Tuning a helical minibinder against a pyrophosphokinase

A tyrosine with two arginines close by on one of the target's helices was the landmark of this site. The target was 2-amino-4-hydroxy-6-hydroxymethyldihydropteridine pyrophosphokinase from Elusimicrobiota, an enzyme of folate synthesis. All structures and binding effects here were computed, and none was measured.

Target sequence: MSRAVIALGSNIAPAKEHIDRAIKALSAAGTVKEVAPYIISKPEGYSHQEDFINTVLILSTPFQPMPLLKKLKALEKELGRKPTFTNGPRVIDLDILFYDDLVLFEDDPQYHLFLPHPRLHEREFVLKPLSYLLPDYVHPKLGKPIYRLYRELMKKKGAPTCRIL

Starting binder, 67 residues: MKLDEETYEKAMELFEKLFEAYFEAMEKVDEAWPNMSEEAKKAFKEAFKETKKILKKIFKFIKENRE

That tyrosine was the target's Y147. The binder's first helix ran from the target's terminal I164 and L165, past K128 and Y132, to Y147, Y150 and R151. Its second helix reached the target's E34, P37 and P135. Every edit below was made to the binder, starting from the running best.

Round 1. Let's talk about F23E, which was predicted to hurt binding badly. The binder's F23, in the first helix, had nestled among the target's S131, Y132, Y147, Y150 and R151. With glutamate there, no reliable bound structure emerged. Burying a charge among aromatic rings probably cost too much, and the edit was dropped.

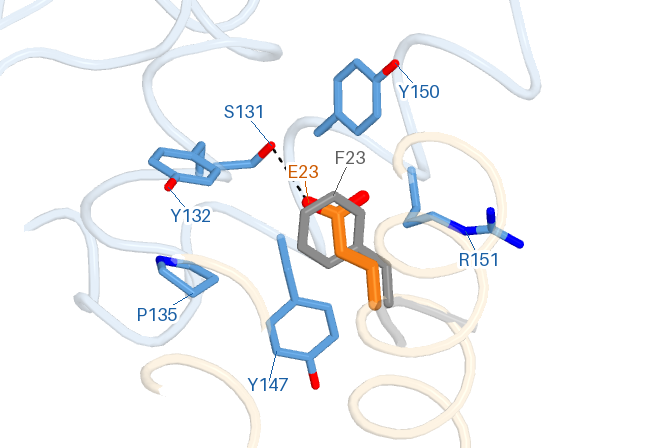
F23E beside the target's Y132, Y147, Y150 and R151, with the old side chain gray, the new one orange and target residues blue. Each close-up shows one of several predicted models, with close polar atoms joined by dashes; the discussion ignores those that don't recur across predictions.

Round 2. For E16D with E27L, the computed consequence was a loss in binding. In the first helix, D16 kept the salt bridge to the target's K128 and added a backbone hydrogen bond at I164. L27 lay against the target's R151 and K155 but could not pair with their charges as glutamate had. Those lost salt bridges were a plausible cause, though neither edit was tested alone. Both were discarded.

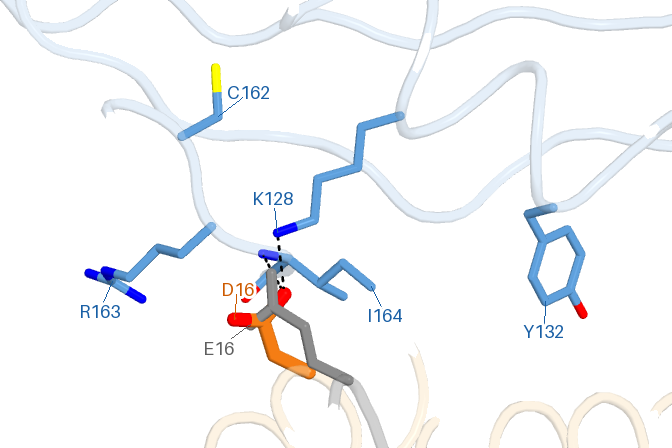
E16D with the target's K128, R163 and I164.

Round 3. Once the binder acquired F59Y, the complex was predicted to be more stable. Both rings rested on the target's P37 from the second helix, and aromatic faces generally suit proline. The added hydroxyl had no evident hydrogen-bond partner, so the contacts did not explain the gain. This became the running best.

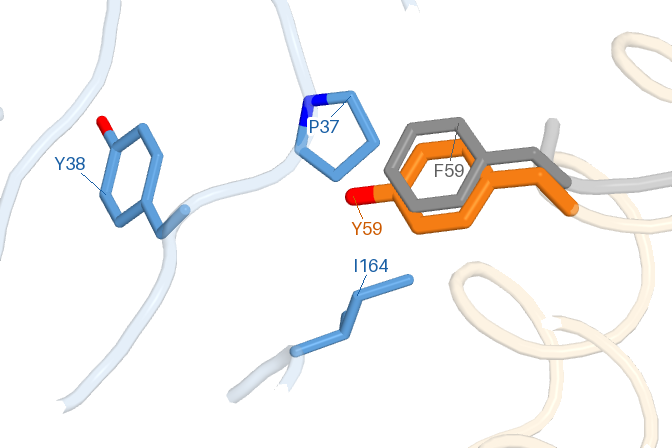
F59Y near the target's P37 and Y38.

Round 4. The F23Q and E24D variant was set against the running best, and its modelled binding was far inferior. Q23 kept the target's Y147 but lost S131, Y150 and R151. D24 formed a salt bridge to the target's R151, while the binder's E27 lost its bridge to K155. Position 23 again seemed to dislike a polar group, although D24 may have shared the blame. Neither was kept.

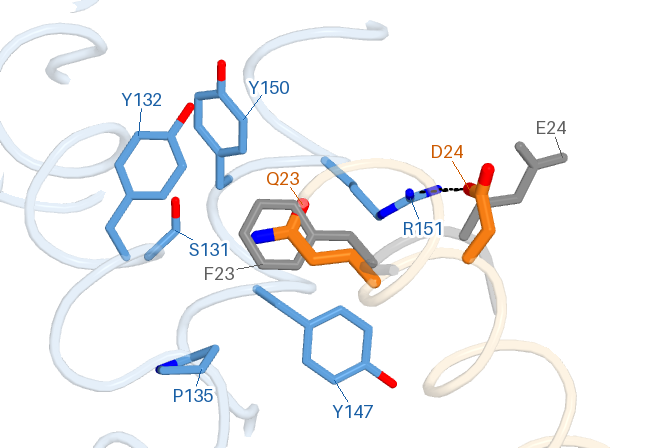
F23Q and E24D with the target's S131, Y147, Y150 and R151.

Round 5. With E20M, the target was expected to be held more weakly. The binder's E20, in the first helix, had only grazed the target's Y150 and R151, whereas methionine settled against Y150. That contact apparently did not repay the loss of an acid near a basic surface, so E20 stayed.

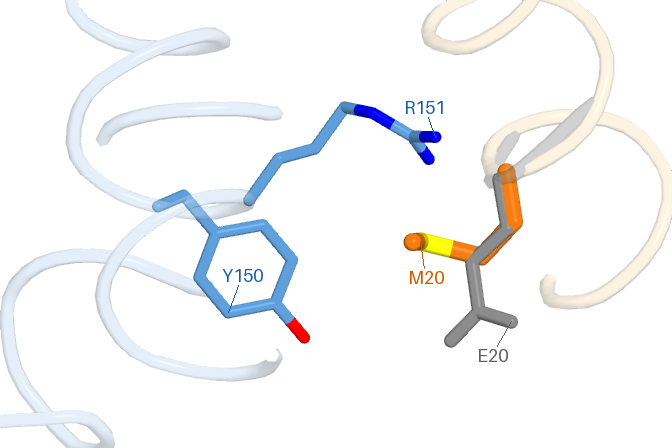
E20M beside the target's Y150 and R151.

Round 6. The predicted effect of M26S with E27Q was much weaker binding. The binder's M26, in the first helix, had lain against the target's D136 and Y147, with a backbone hydrogen bond to the latter. Serine scarcely reached Y147. Q27 still touched the target's R151 but lost the salt bridges to it and K155. Either change could have been costly, and both were dropped.

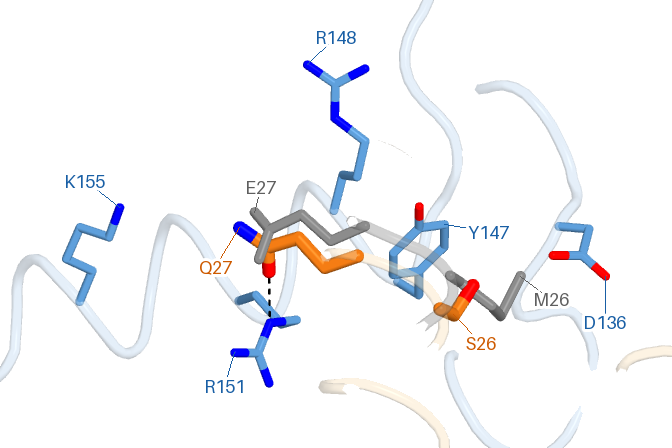
M26S and E27Q with the target's D136, Y147, R151 and K155.

Round 7. Next came F15Q with Y59F, a pair predicted to hurt binding. Glutamine gave up the hydrophobic contact that the binder's F15 had made with the target's I164, while F59 stayed on P37. Since Y59F undid an earlier gain, the cost of F15Q itself remained unclear. The running best stood.

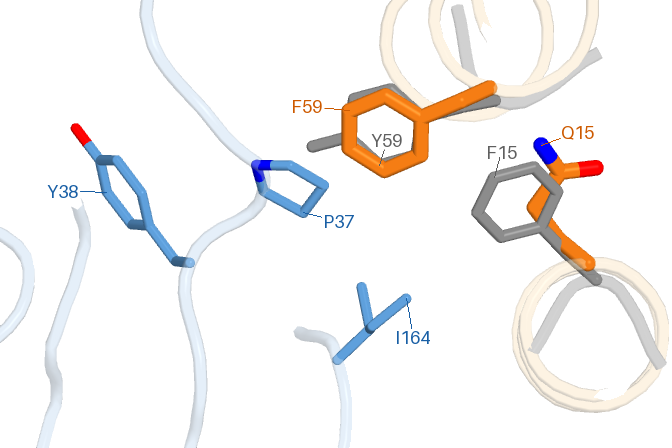
F15Q and Y59F with the target's I164, P37 and Y38.

Round 8. E20W brought a computed loss in binding. Tryptophan spread across the target's Y150, R151 and M154, covering more than glutamate had. As with methionine, extra contact did not seem to make up for the missing charge, and the edit was discarded.

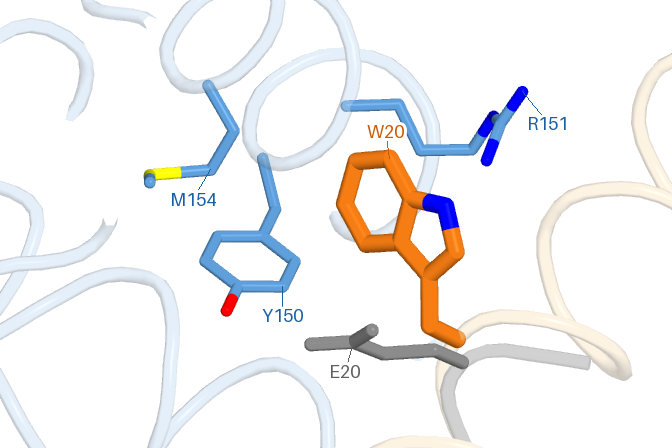
E20W with the target's Y150, R151 and M154.

Round 9. With R66M in the binder, the modelled complex was less stable. R66, in the binder's tail, had only brushed the target's L165, and methionine found no lasting partner. The binder's Y8 and M12 also lost nonpolar contact with the target's L165 and I164, respectively. The effect may therefore have been indirect, and R66 was retained.

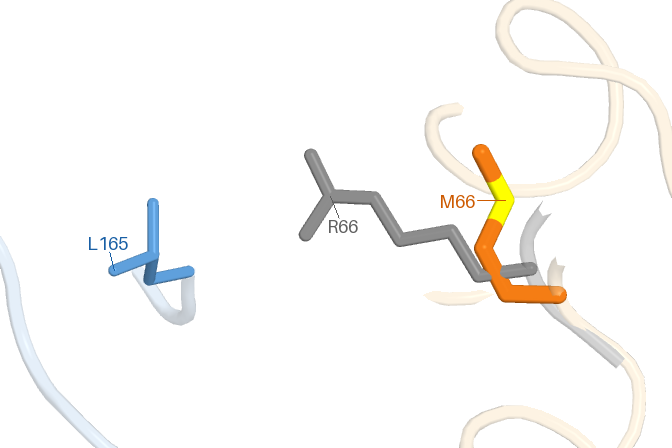
R66M near the target's L165.

Round 10. Compared with the running best, E16L with E20Q gave far inferior predicted binding. The binder's E16 had paired with the target's K128, leaned on R163 and I164, and hydrogen-bonded to the I164 backbone. The variant could not be placed reliably on the target. Removing both acids from this basic region was a likely cause, but their shares could not be separated. Both edits were dropped.

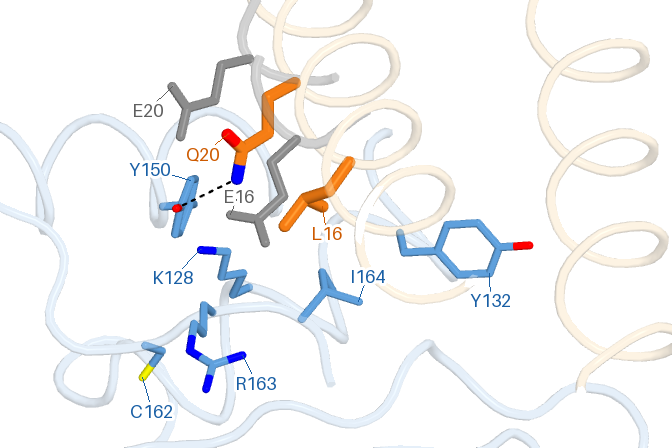
E16L and E20Q with the target's K128, Y150, R163 and I164.

Round 11. With M26Y, the target was expected to be held much more weakly. Tyrosine hydrogen-bonded to the target's D136 and touched Y147, but the backbone hydrogen bond to Y147 disappeared. The binder's F23 also came away from the target's Y150 and R151, suggesting that the rigid ring disturbed the helix's seating. M26 stayed.

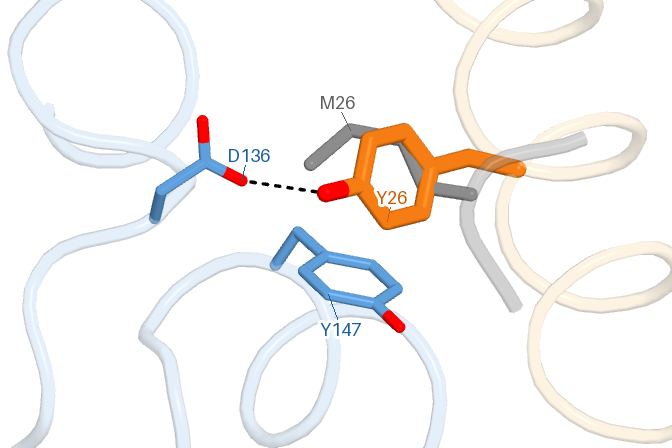
M26Y between the target's D136 and Y147.

Round 12. The computed effect of Y8F with F15P was much weaker binding. Early in the first helix, the binder's Y8 had touched the target's L165 and hydrogen-bonded to its backbone. Phenylalanine, lacking the hydroxyl, held neither contact. P15 still met the target's I164, but proline tends to distort helices. Both were plausible culprits, and neither was kept.

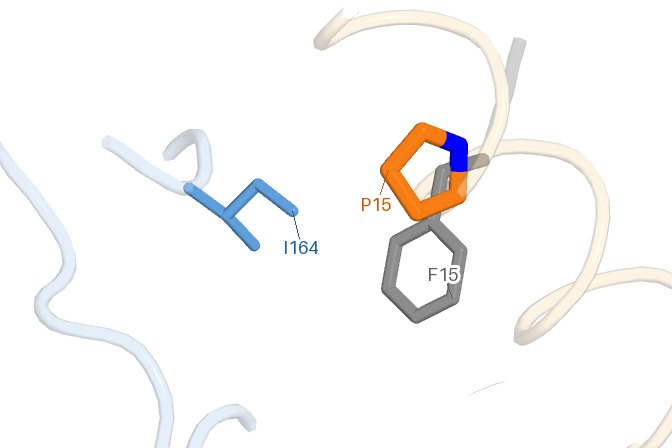
F15P beside the target's I164.

Round 13. Then there was M26F, predicted to hurt binding severely. Phenylalanine touched the target's Y147 but lost both the backbone hydrogen bond to it and the contact with D136. Together with M26Y, this suggested that an aromatic ring fitted here less well than a flexible chain. It was discarded.

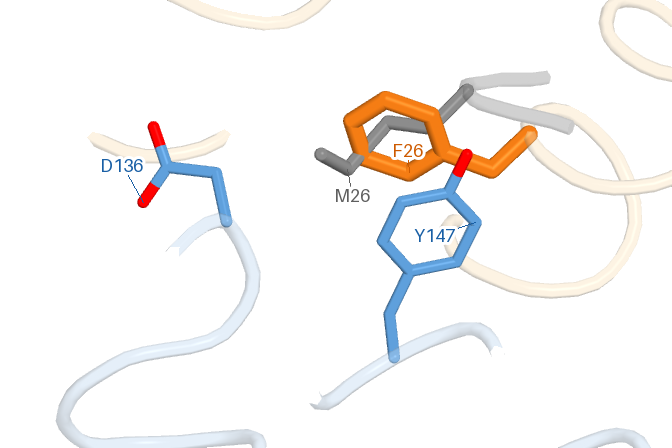
M26F with the target's D136 and Y147.

Round 14. For E20K, the computed consequence was a large loss in binding. Lysine made no persistent contact where glutamate had skimmed the target's Y150 and R151. Reversing the charge cost more than the neutral single edits here, consistent with repulsion from the target's K128 and R151. E20 remained.

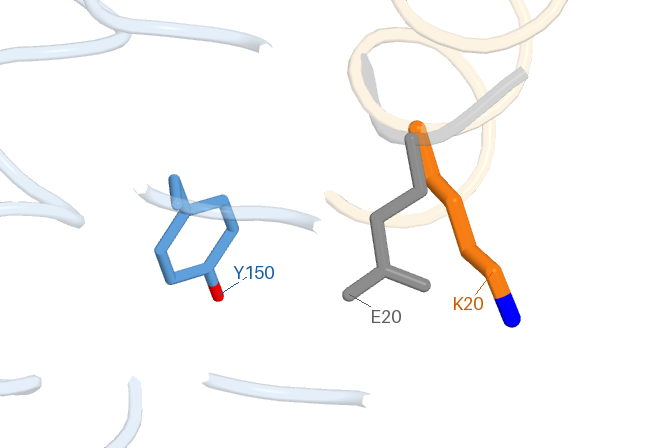
E20K near the target's Y150.

Round 15. Given Y8L and E16I, the complex was predicted to be far less stable. L8 lost hold of the target's L165. I16 lost the salt bridge to the target's K128 and the hydrogen bond to I164, which it now only grazed. Nonpolar side chains could not reproduce these polar anchors, though which mattered more was unresolved. The pair was dropped.

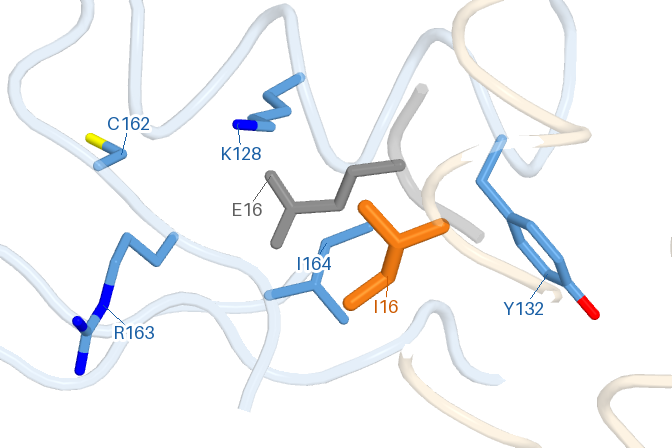
E16I with the target's K128, R163 and I164.

Round 16. Set against the running best, M26S with E27F showed far inferior modelled binding. Serine had no steady contact with the target's D136 or Y147. F27 lay against the target's R151 but formed no salt bridges. As in round 6, shortening position 26 was confounded with neutralizing position 27, and neither edit was kept.

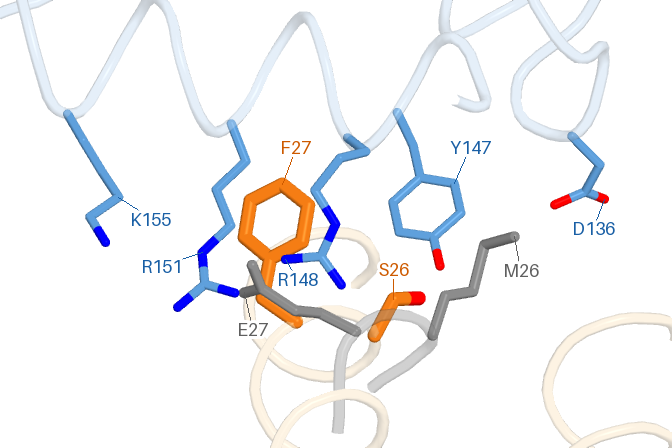
M26S and E27F with the target's D136, Y147, R151 and K155.

Round 17. With Y59H, the target was expected to be held more weakly. Histidine still sat on the target's P37, as phenylalanine and tyrosine had. Its smaller ring may have covered the proline less well, but the contacts did not distinguish them. Y59 stayed.

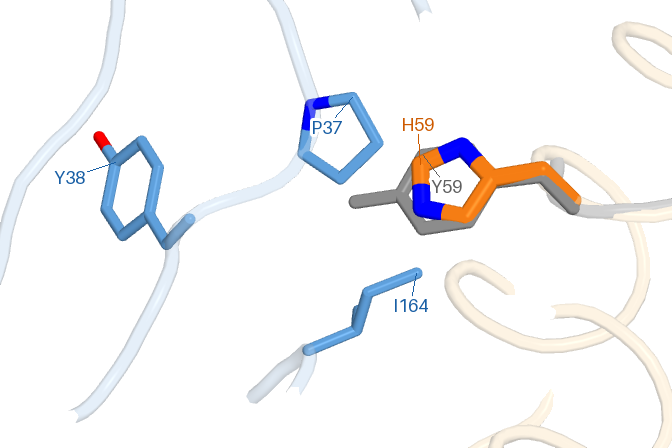
Y59H near the target's P37 and Y38.

Round 18. The predicted effect of F23L with M26K was stronger binding. Leucine kept position 23 hydrophobic, though it touched only the target's Y150. K26 preserved the contact and backbone hydrogen bond with the target's Y147 and added a salt bridge to D136. The binder's E20 also paired with the target's K128. Lysine's flexible, charged chain looked well matched, but neither edit could be credited alone. Both were carried forward.

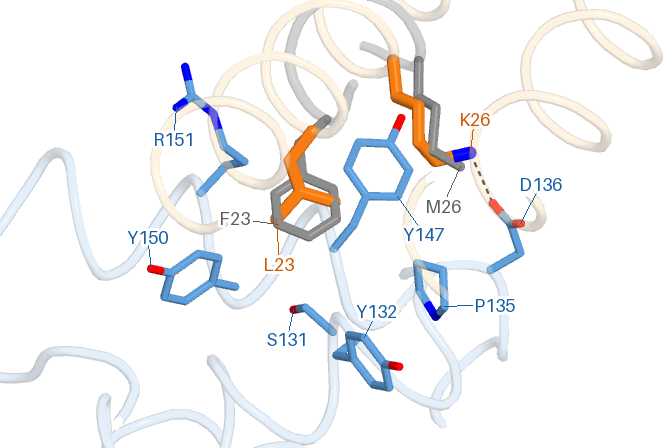
F23L and M26K with the target's D136, Y147 and Y150.

The overall best combined F23L, M26K and F59Y. It had a confidently modelled interface and was predicted to bind far better than the start.

Final binder: MKLDEETYEKAMELFEKLFEAYLEAKEKVDEAWPNMSEEAKKAFKEAFKETKKILKKIYKFIKENRE

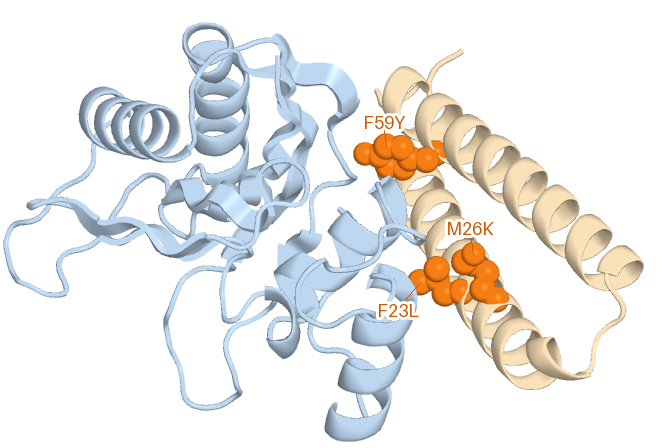
The whole final complex, with the target pale blue, the binder pale orange and side chains that differ from the start as orange spheres.

For this target, the predictions favored a hydrophobic residue at binder position 23, against the target's Y150, with acids on either side. The binder's E16 and E20 faced the target's K128, and E27 faced R151 and K155, while the unvaried D30 paired with R148. Position 26 did best with a long, flexible chain reaching the target's D136 and Y147, namely lysine when accompanied by L23. Tyrosine was preferred at position 59, on the target's P37. The binder's Y8 and F15 looked worth keeping against the target's L165 and I164, though they were changed only in pairs.

The predictions disfavored charged or polar residues at binder position 23, aromatics at 26, methionine at 66 and replacing the acid at 20, especially with lysine. Paired edits also cautioned against serine at 26, proline at 15 and neutralizing 16 or 27.